Scientist: The target is a cystatin domain-containing protein from spider mites (Tetranychidae): MPMLCGGWGQTKDADDLTHRIVAQVKPELERKLNREFEQLSAVSYKSQIVNGTNYLIKAKASDDEHVHIRVHLPIRSEEASLVNHKDKVPPSDELEVF

The starting nanobody, numbered sequentially along its chain, is: QVQLVESGGGSVQAGGSLRLSCAASGNFPRGYTFGWFRQAPGKEREGVAALIRGVGLTYYADSVKGRFTVSLDNAKNTVYLQMNSLKPEDTALYYCAATDRVPLFSPLSASEYDYWGQGTQVTVSA

The two are predicted to dock like this:
Amino acid sequence: MPMLCGGWGQTKDADDLTHRIVAQVKPELERKLNREFEQLSAVSYKSQIVNGTNYLIKAKASDDEHVHIRVHLPIRSEEASLVNHKDKVPPSDELEVF
Amino acid sequence: QVQLVESGGGSVQAGGSLRLSCAASGNFPRGYTFGWFRQAPGKEREGVAALIRGVGLTYYADSVKGRFTVSLDNAKNTVYLQMNSLKPEDTALYYCAATDRVPLFSPLSASEYDYWGQGTQVTVSA
Repeated sequence: MPMLCGGWGQTKDADDLTHRIVAQVKPELERKLNREFEQLSAVSYKSQIVNGTNYLIKAKASDDEHVHIRVHLPIRSEEASLVNHKDKVPPSDELEVF
Repeated sequence: QVQLVESGGGSVQAGGSLRLSCAASGNFPRGYTFGWFRQAPGKEREGVAALIRGVGLTYYADSVKGRFTVSLDNAKNTVYLQMNSLKPEDTALYYCAATDRVPLFSPLSASEYDYWGQGTQVTVSA
């Protein structure tokens, strides 16, 4: 079988866990960006199994803006960490590893 | 310092409806998740419904899905549990709970919640 580049899986539609991850990291993202999101809803994601799981999540902030966030969820943890982000992403942009 | 006060409990016949209210007060800037729990005599406390503020995500126990609805009135800082098509099995002491966290795996687990109300009794007669 061909290996996926960087060990990241294919893009999947958002599920309950990624919705809750976005909700959990939303306050930290708002603080880092010095803005409040009236809407921030997961749309799709990629994941990578490490010691825990890395997530790259595309989230909708408005009709014209998505954000992409990189999150780490340690093994056996209920607390995700916001690792990196891109705001003001056009909705048509594909999820790419960063 | 956070206080949760439930109301709206009472007695009703099977098939009836009740709406529970939970007024939240005090310094509650990080009250991100609200939950409704219940405990019947001789049984363990169980999660009934949960709501994550700000993103509008809701969760329900299978036993109440389609009959109960959790909602939040931000202006009144009040969480509601609308209970329709009530059954005798719904008889319990109902608790409102809250936490500053967003539970990732178990939003209906009592261990995720830091603040608890006193409870309000719901009794459903056959």

How does it sit?

Colleague: Every structure and binding effect here comes from computation, not experiment. The binder lies against a target helix. In its CDR2, Ile52 and Tyr59 meet target Arg20, Val55 meets Ala23, and Leu57 meets His19. In CDR3, Val102, Pro103 and Pro107 also contact Arg20, while Leu104 and Phe105 reach from the helix to the target's strand residue Leu73 and loop residue Glu78.

Scientist: The first trial is Val55Ile + Pro103Leu. Val55 rests on target Ala23, and Pro103's backbone hydrogen-bonds to Arg20. Does the variant bind more tightly?

Colleague: No, less tightly, by prediction. Ile55 still meets Ala23, but Leu103 loses the bond. New backbone bonds from binder Phe105 and Ser106 to target Glu78 apparently don't compensate. Neither edit can be blamed alone, and the start remains the working design.

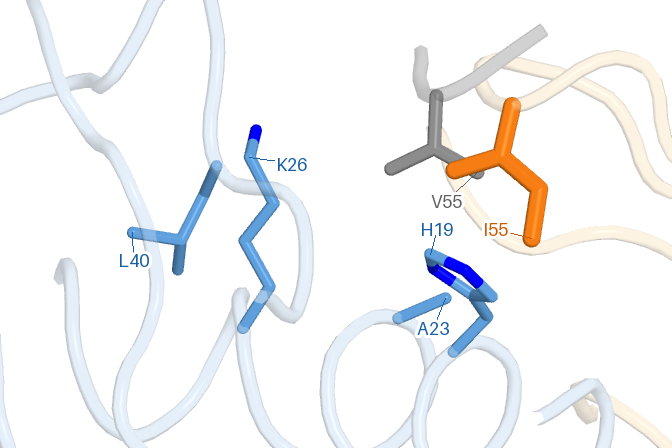
Val55Ile near target His19, Ala23 and Lys26, with the old side chain gray, the new one orange and target residues blue. Here and below, any dashes link polar atoms that lie close in one sampled model; the text counts only contacts that most of the models share.

Scientist: Consider Pro103Trp + Leu104Trp. Both old backbones bond to target Arg20. Leu104 also bonds to Glu78 and nestles among Arg20, Ile21, Gln24, Leu73 and Glu78. Is binding raised, lowered or preserved?

Colleague: Predicted binding falls sharply, and no reliable pose emerges. Leucine's niche may be too small for tryptophan, though the edits aren't separated.

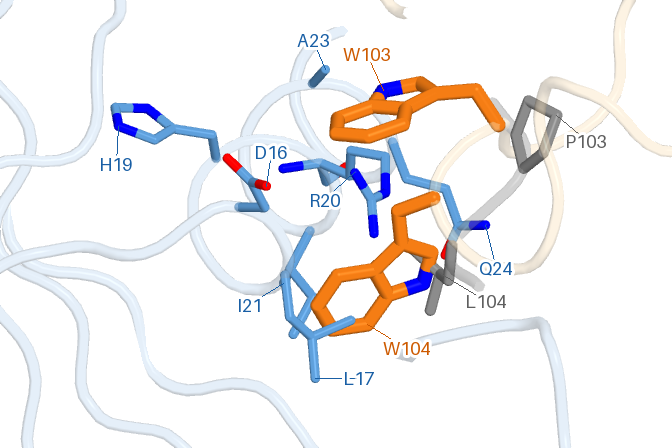
Pro103Trp + Leu104Trp overlaid on the earlier pose, near target Arg20, Ile21 and Gln24.

Scientist: Ser111, in CDR3, has no lasting target contact. Tell me whether Ser111Gly gains or loses affinity.

Colleague: Neither; computed affinity is about the same. Glycine makes no steady contact either, so probably little is at stake. Serine stays.

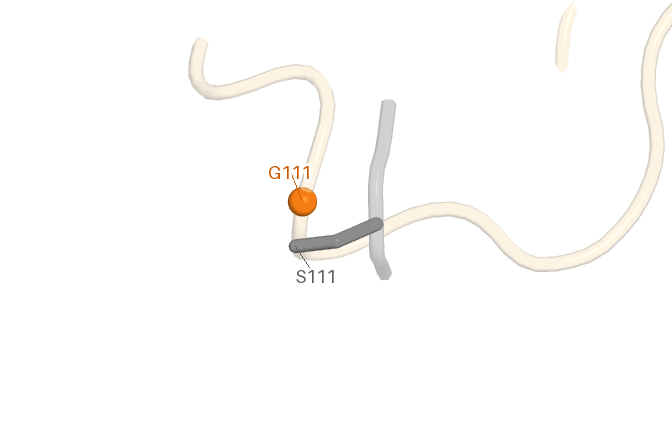
Ser111Gly, with no target residue close enough to draw.

Scientist: Val102 lies against target Arg20, Ala23 and Gln24, with a backbone bond to Gln24. What's the outcome of Val102Phe?

Colleague: A predicted reduction. Phenylalanine keeps those contacts, but binder Ile52 and Pro103 lose theirs with Arg20, and Leu57 shifts from target His19 to Arg20. The ring may be displacing its neighbors.

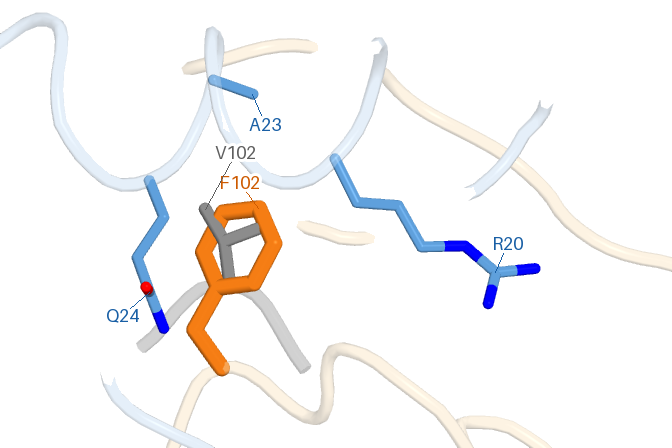
Val102Phe beside target Arg20, Ala23 and Gln24.

Scientist: Gly54, in CDR2, only grazes target Lys26 and Glu38. Would Gly54Lys help or hurt?

Colleague: It's expected to hurt badly. The lysine merely brushes Lys26. Repulsion between positive charges is plausible, though so slight a contact hardly explains so large a loss.

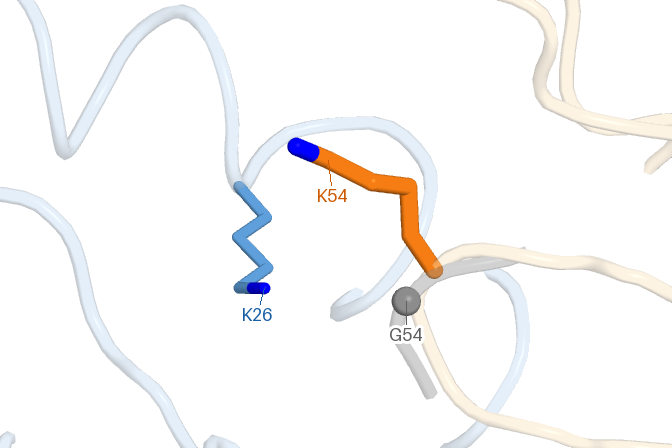
Gly54Lys near target Lys26.

Scientist: Tyr59 hydrogen-bonds to target Arg20, and both it and Pro107 press against that residue. Does Tyr59Arg + Pro107Ile bind more tightly?

Colleague: No, about as tightly in the model. Arg59 puts a like charge beside Arg20, and Ile107 hardly reaches it. Binder Pro103 loses its bond, while Phe105 and Ser106 gain bonds to target Glu78. These changes may cancel, and neither edit is kept.

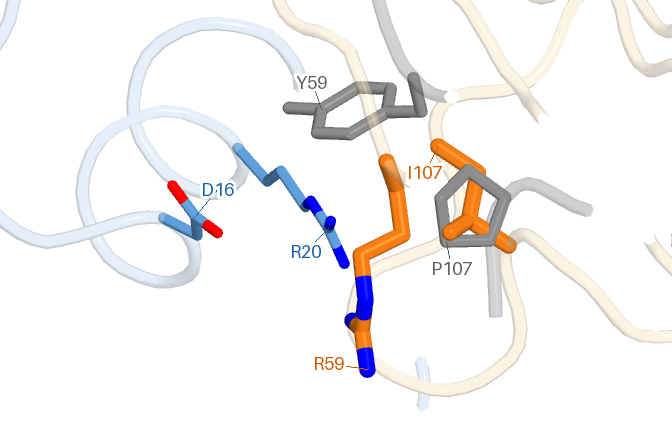
Tyr59Arg + Pro107Ile near target Asp16 and Arg20.

Scientist: Consider Ile52Thr + Gly54His. Ile52 leans on target Arg20, while Gly54 skims Lys26 and Glu38. What happens to binding?

Colleague: It's predicted to be preserved. Thr52 leaves Arg20, but His54 settles against Ala23 and Lys26 and hydrogen-bonds to Ala23's backbone, perhaps an even trade. Position 54 can apparently hold a sizable side chain, at least in this pairing. We still keep the starting design.

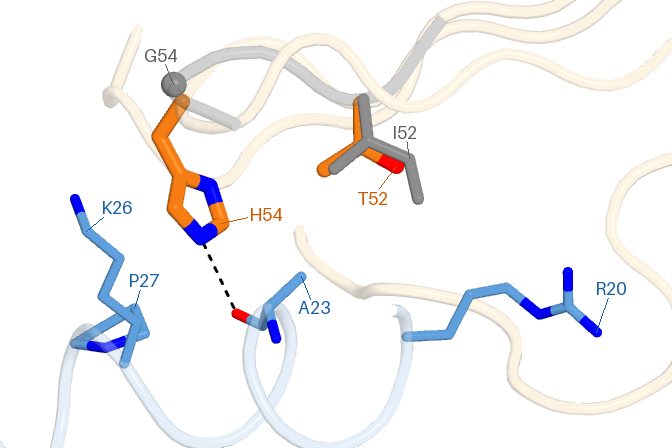
Ile52Thr + Gly54His near target Arg20, Ala23 and Lys26.

Scientist: Pro107 sits against target Arg20. Does Pro107Gln alone gain or lose affinity?

Colleague: It gains predicted affinity and becomes the working design. Glutamine scarcely meets Arg20, but binder Phe105 and Ser106 gain backbone bonds to target Glu78. Binder Leu57 moves from His19 to Asp16, Val55 loosens from Ala23, and Pro103 loses its bond. Removing proline's ring may let CDR3 settle, though the same Glu78 bonds appeared in the first trial, so they can't be the whole explanation.

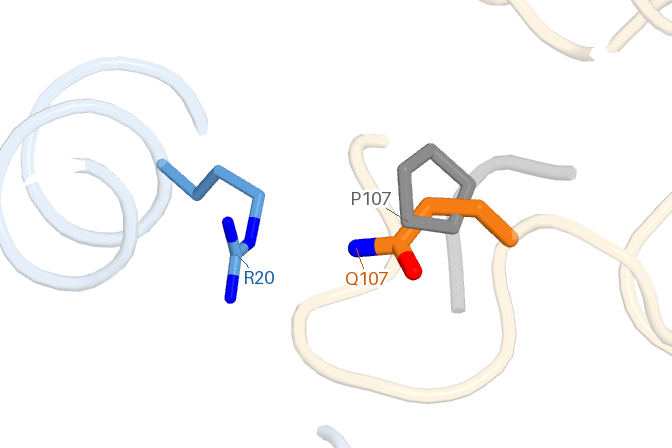
Pro107Gln beside target Arg20.

Scientist: Val55 now only brushes target His19 and Ala23, while Leu104 remains tucked between the helix, Leu73 and Glu78. What's the outcome of Val55Ile + Leu104Tyr?

Colleague: A large predicted reduction, with no trustworthy pose. Ile55 allowed a pose earlier, so I suspect the bulky tyrosine, although this pair doesn't isolate it.

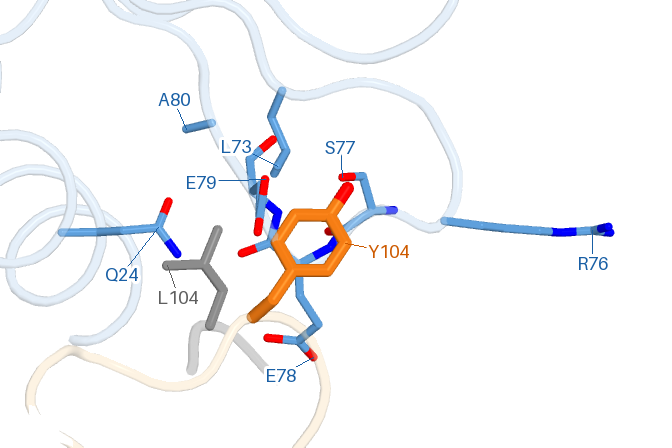
Leu104Tyr overlaid on the earlier pose, near target Gln24, Leu73 and Glu78.

Scientist: Val102 still contacts target Arg20, Ala23 and Gln24. Would Val102Tyr help or hurt?

Colleague: It hurts greatly in the prediction. Tyrosine keeps Ala23 and Gln24 but loses Arg20. Binder Arg30 also loses a salt bridge to target Glu36, and Leu57 leaves Asp16. A ring probably fits this stretch of helix less well than compact valine.

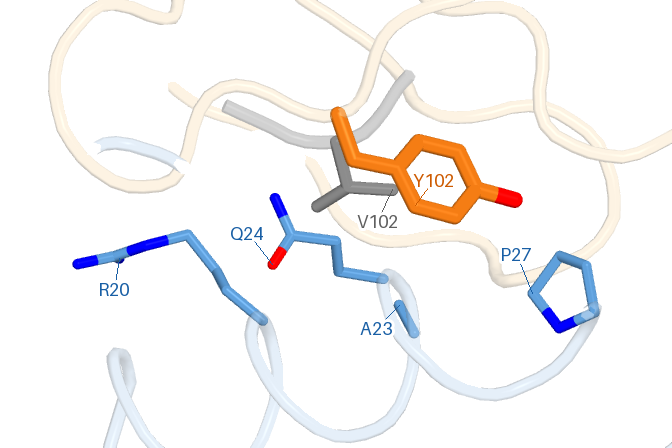
Val102Tyr near target Arg20, Ala23, Gln24 and Pro27.

Scientist: Phe105 covers target Leu17, Leu73 and Glu78, and its backbone bonds to Glu78. Does Phe105Leu bind more tightly?

Colleague: No, far less tightly, as modelled. Leucine holds on to Glu78 but loses both target leucines. This hydrophobic patch seems to need the reach and breadth of the ring.

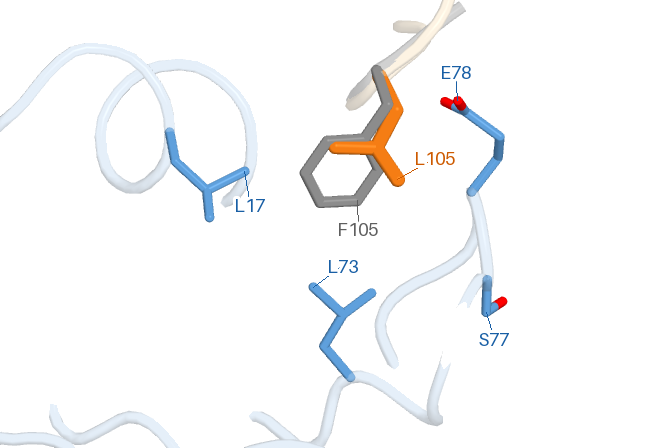
Phe105Leu near target Leu17, Leu73 and Glu78.

Scientist: Consider Ser106Asn. Serine hydrogen-bonds to target Glu78 through both backbone and side chain. Which way does binding move?

Colleague: Down, by prediction. Asparagine keeps both bonds and even adds packing against Glu78, so the contacts don't explain the loss. Serine stays.

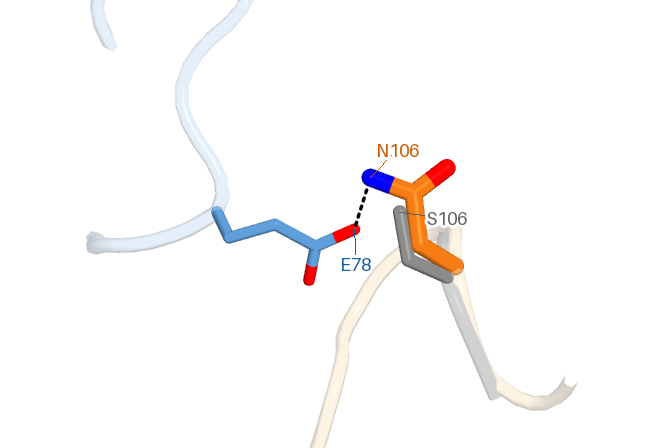
Ser106Asn beside target Glu78.

Scientist: Val55 lightly touches target His19 and Ala23, and Leu57 rests on Asp16. Tell me whether Val55Ile + Leu57Met gains or loses affinity.

Colleague: It gains computed affinity, and both edits join Gln107 in the working design. Ile55 fits against His19, Arg20 and Ala23, while Met57 spans Asp16 and His19. Binder Arg30 loses its salt bridge to target Glu36, but the longer nonpolar side chains probably cover the helix better. The credit belongs to the pair.

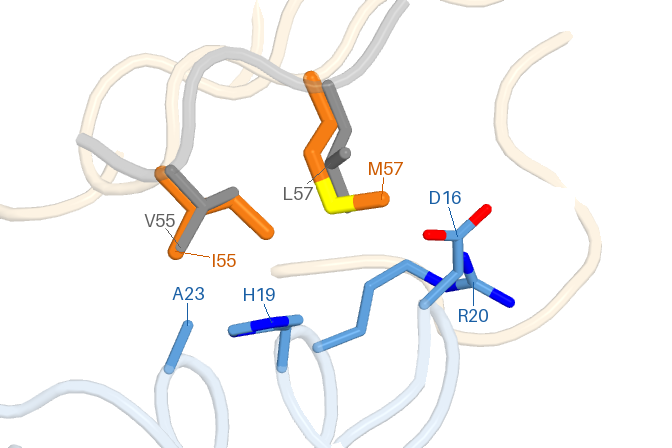
Val55Ile + Leu57Met along target Asp16, His19, Arg20 and Ala23.

Scientist: Leu104 still sits among target Arg20, Ile21, Gln24, Leu73 and Glu78. What's the outcome of Leu104His by itself?

Colleague: A steep predicted drop, and the pose becomes uncertain. This time the position is isolated. Together with the tryptophan and tyrosine variants, it suggests that this partly hydrophobic niche suits leucine's branched shape better than a flat ring.

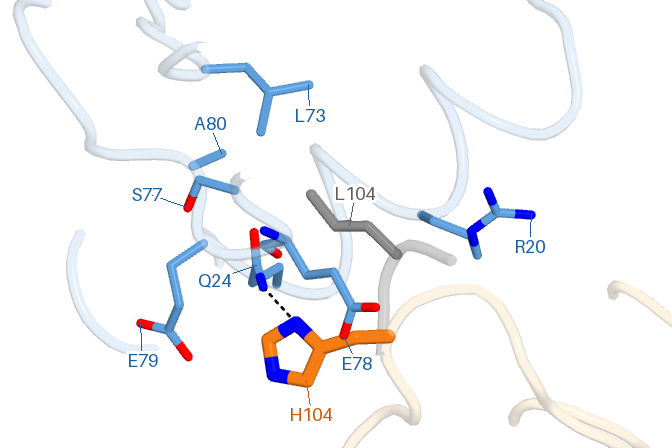
Leu104His overlaid on the earlier pose, near target Arg20, Gln24, Leu73 and Glu78.

Scientist: Pro103 now just grazes target Arg20 and Glu78. Would Pro103Ile help or hurt?

Colleague: It's predicted to help, and joins the working design. Isoleucine touches them just as lightly, but binder Met57 gains packing on Arg20, and Glu112 on Glu78. The benefit may be indirect, through loop shape. The earlier leucine came with another edit, while proline still had its bond to lose, so the two aren't directly comparable.

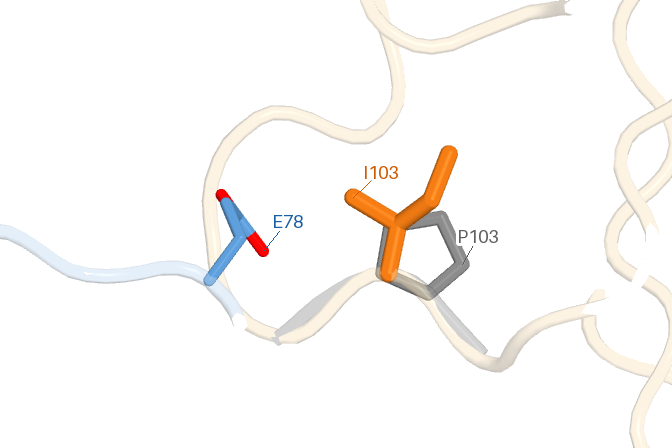
Pro103Ile near target Glu78.

Scientist: Val102 continues to lie on target Arg20, Ala23 and Gln24. Does Val102His bind more tightly?

Colleague: No, much less tightly, the model says. Like tyrosine, histidine keeps Ala23 and Gln24 but loses Arg20, and binder Glu112 stops packing against target Glu78. Again, a ring seems to be the poorer shape here.

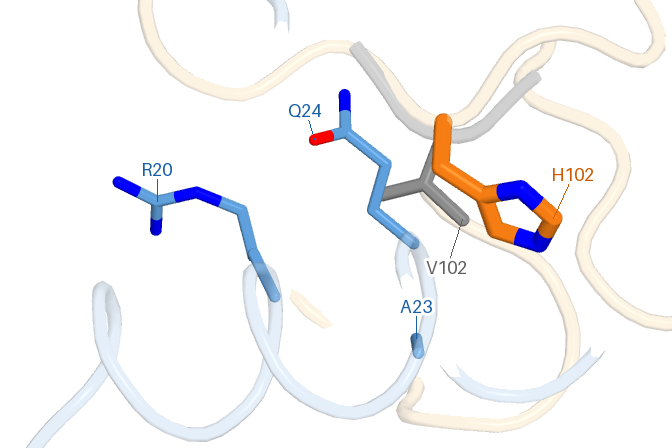
Val102His beside target Arg20, Ala23 and Gln24.

Scientist: Which design comes out best?

Colleague: The one carrying Val55Ile + Leu57Met + Pro103Ile + Pro107Gln. Its predicted binding is far better than the start's, and its modelled interface is confident, with binder Arg30 forming salt bridges to target Glu30 and Glu36.

Its sequence is: QVQLVESGGGSVQAGGSLRLSCAASGNFPRGYTFGWFRQAPGKEREGVAALIRGIGMTYYADSVKGRFTVSLDNAKNTVYLQMNSLKPEDTALYYCAATDRVILFSQLSASEYDYWGQGTQVTVSA

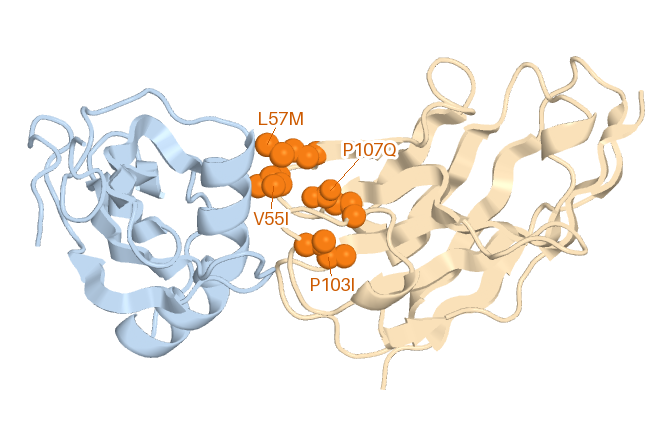
The final complex, with the target pale blue, the binder pale orange and side chains that differ from the start as orange spheres.

Scientist: So what does this target want from a binder?

Colleague: The predictions favor a closely fitted nonpolar core in CDR3: compact Val102 against the target helix, Leu104 between that helix and Leu73, and aromatic Phe105 across target Leu17 and Leu73. Beside them, small Ser106 hydrogen-bonds to target Glu78. In CDR2, they favor Ile55 and Met57 together along the helix, with Ile52 and Tyr59 meeting target Arg20, although those two could be replaced in paired edits at little net cost. At binder positions 103 and 107, isoleucine and glutamine are preferred to proline despite little direct contact.

They argue against rings at binder positions 102 and 104, shrinking Phe105 to leucine, enlarging Ser106 to asparagine, and placing lysine at 54 near target Lys26.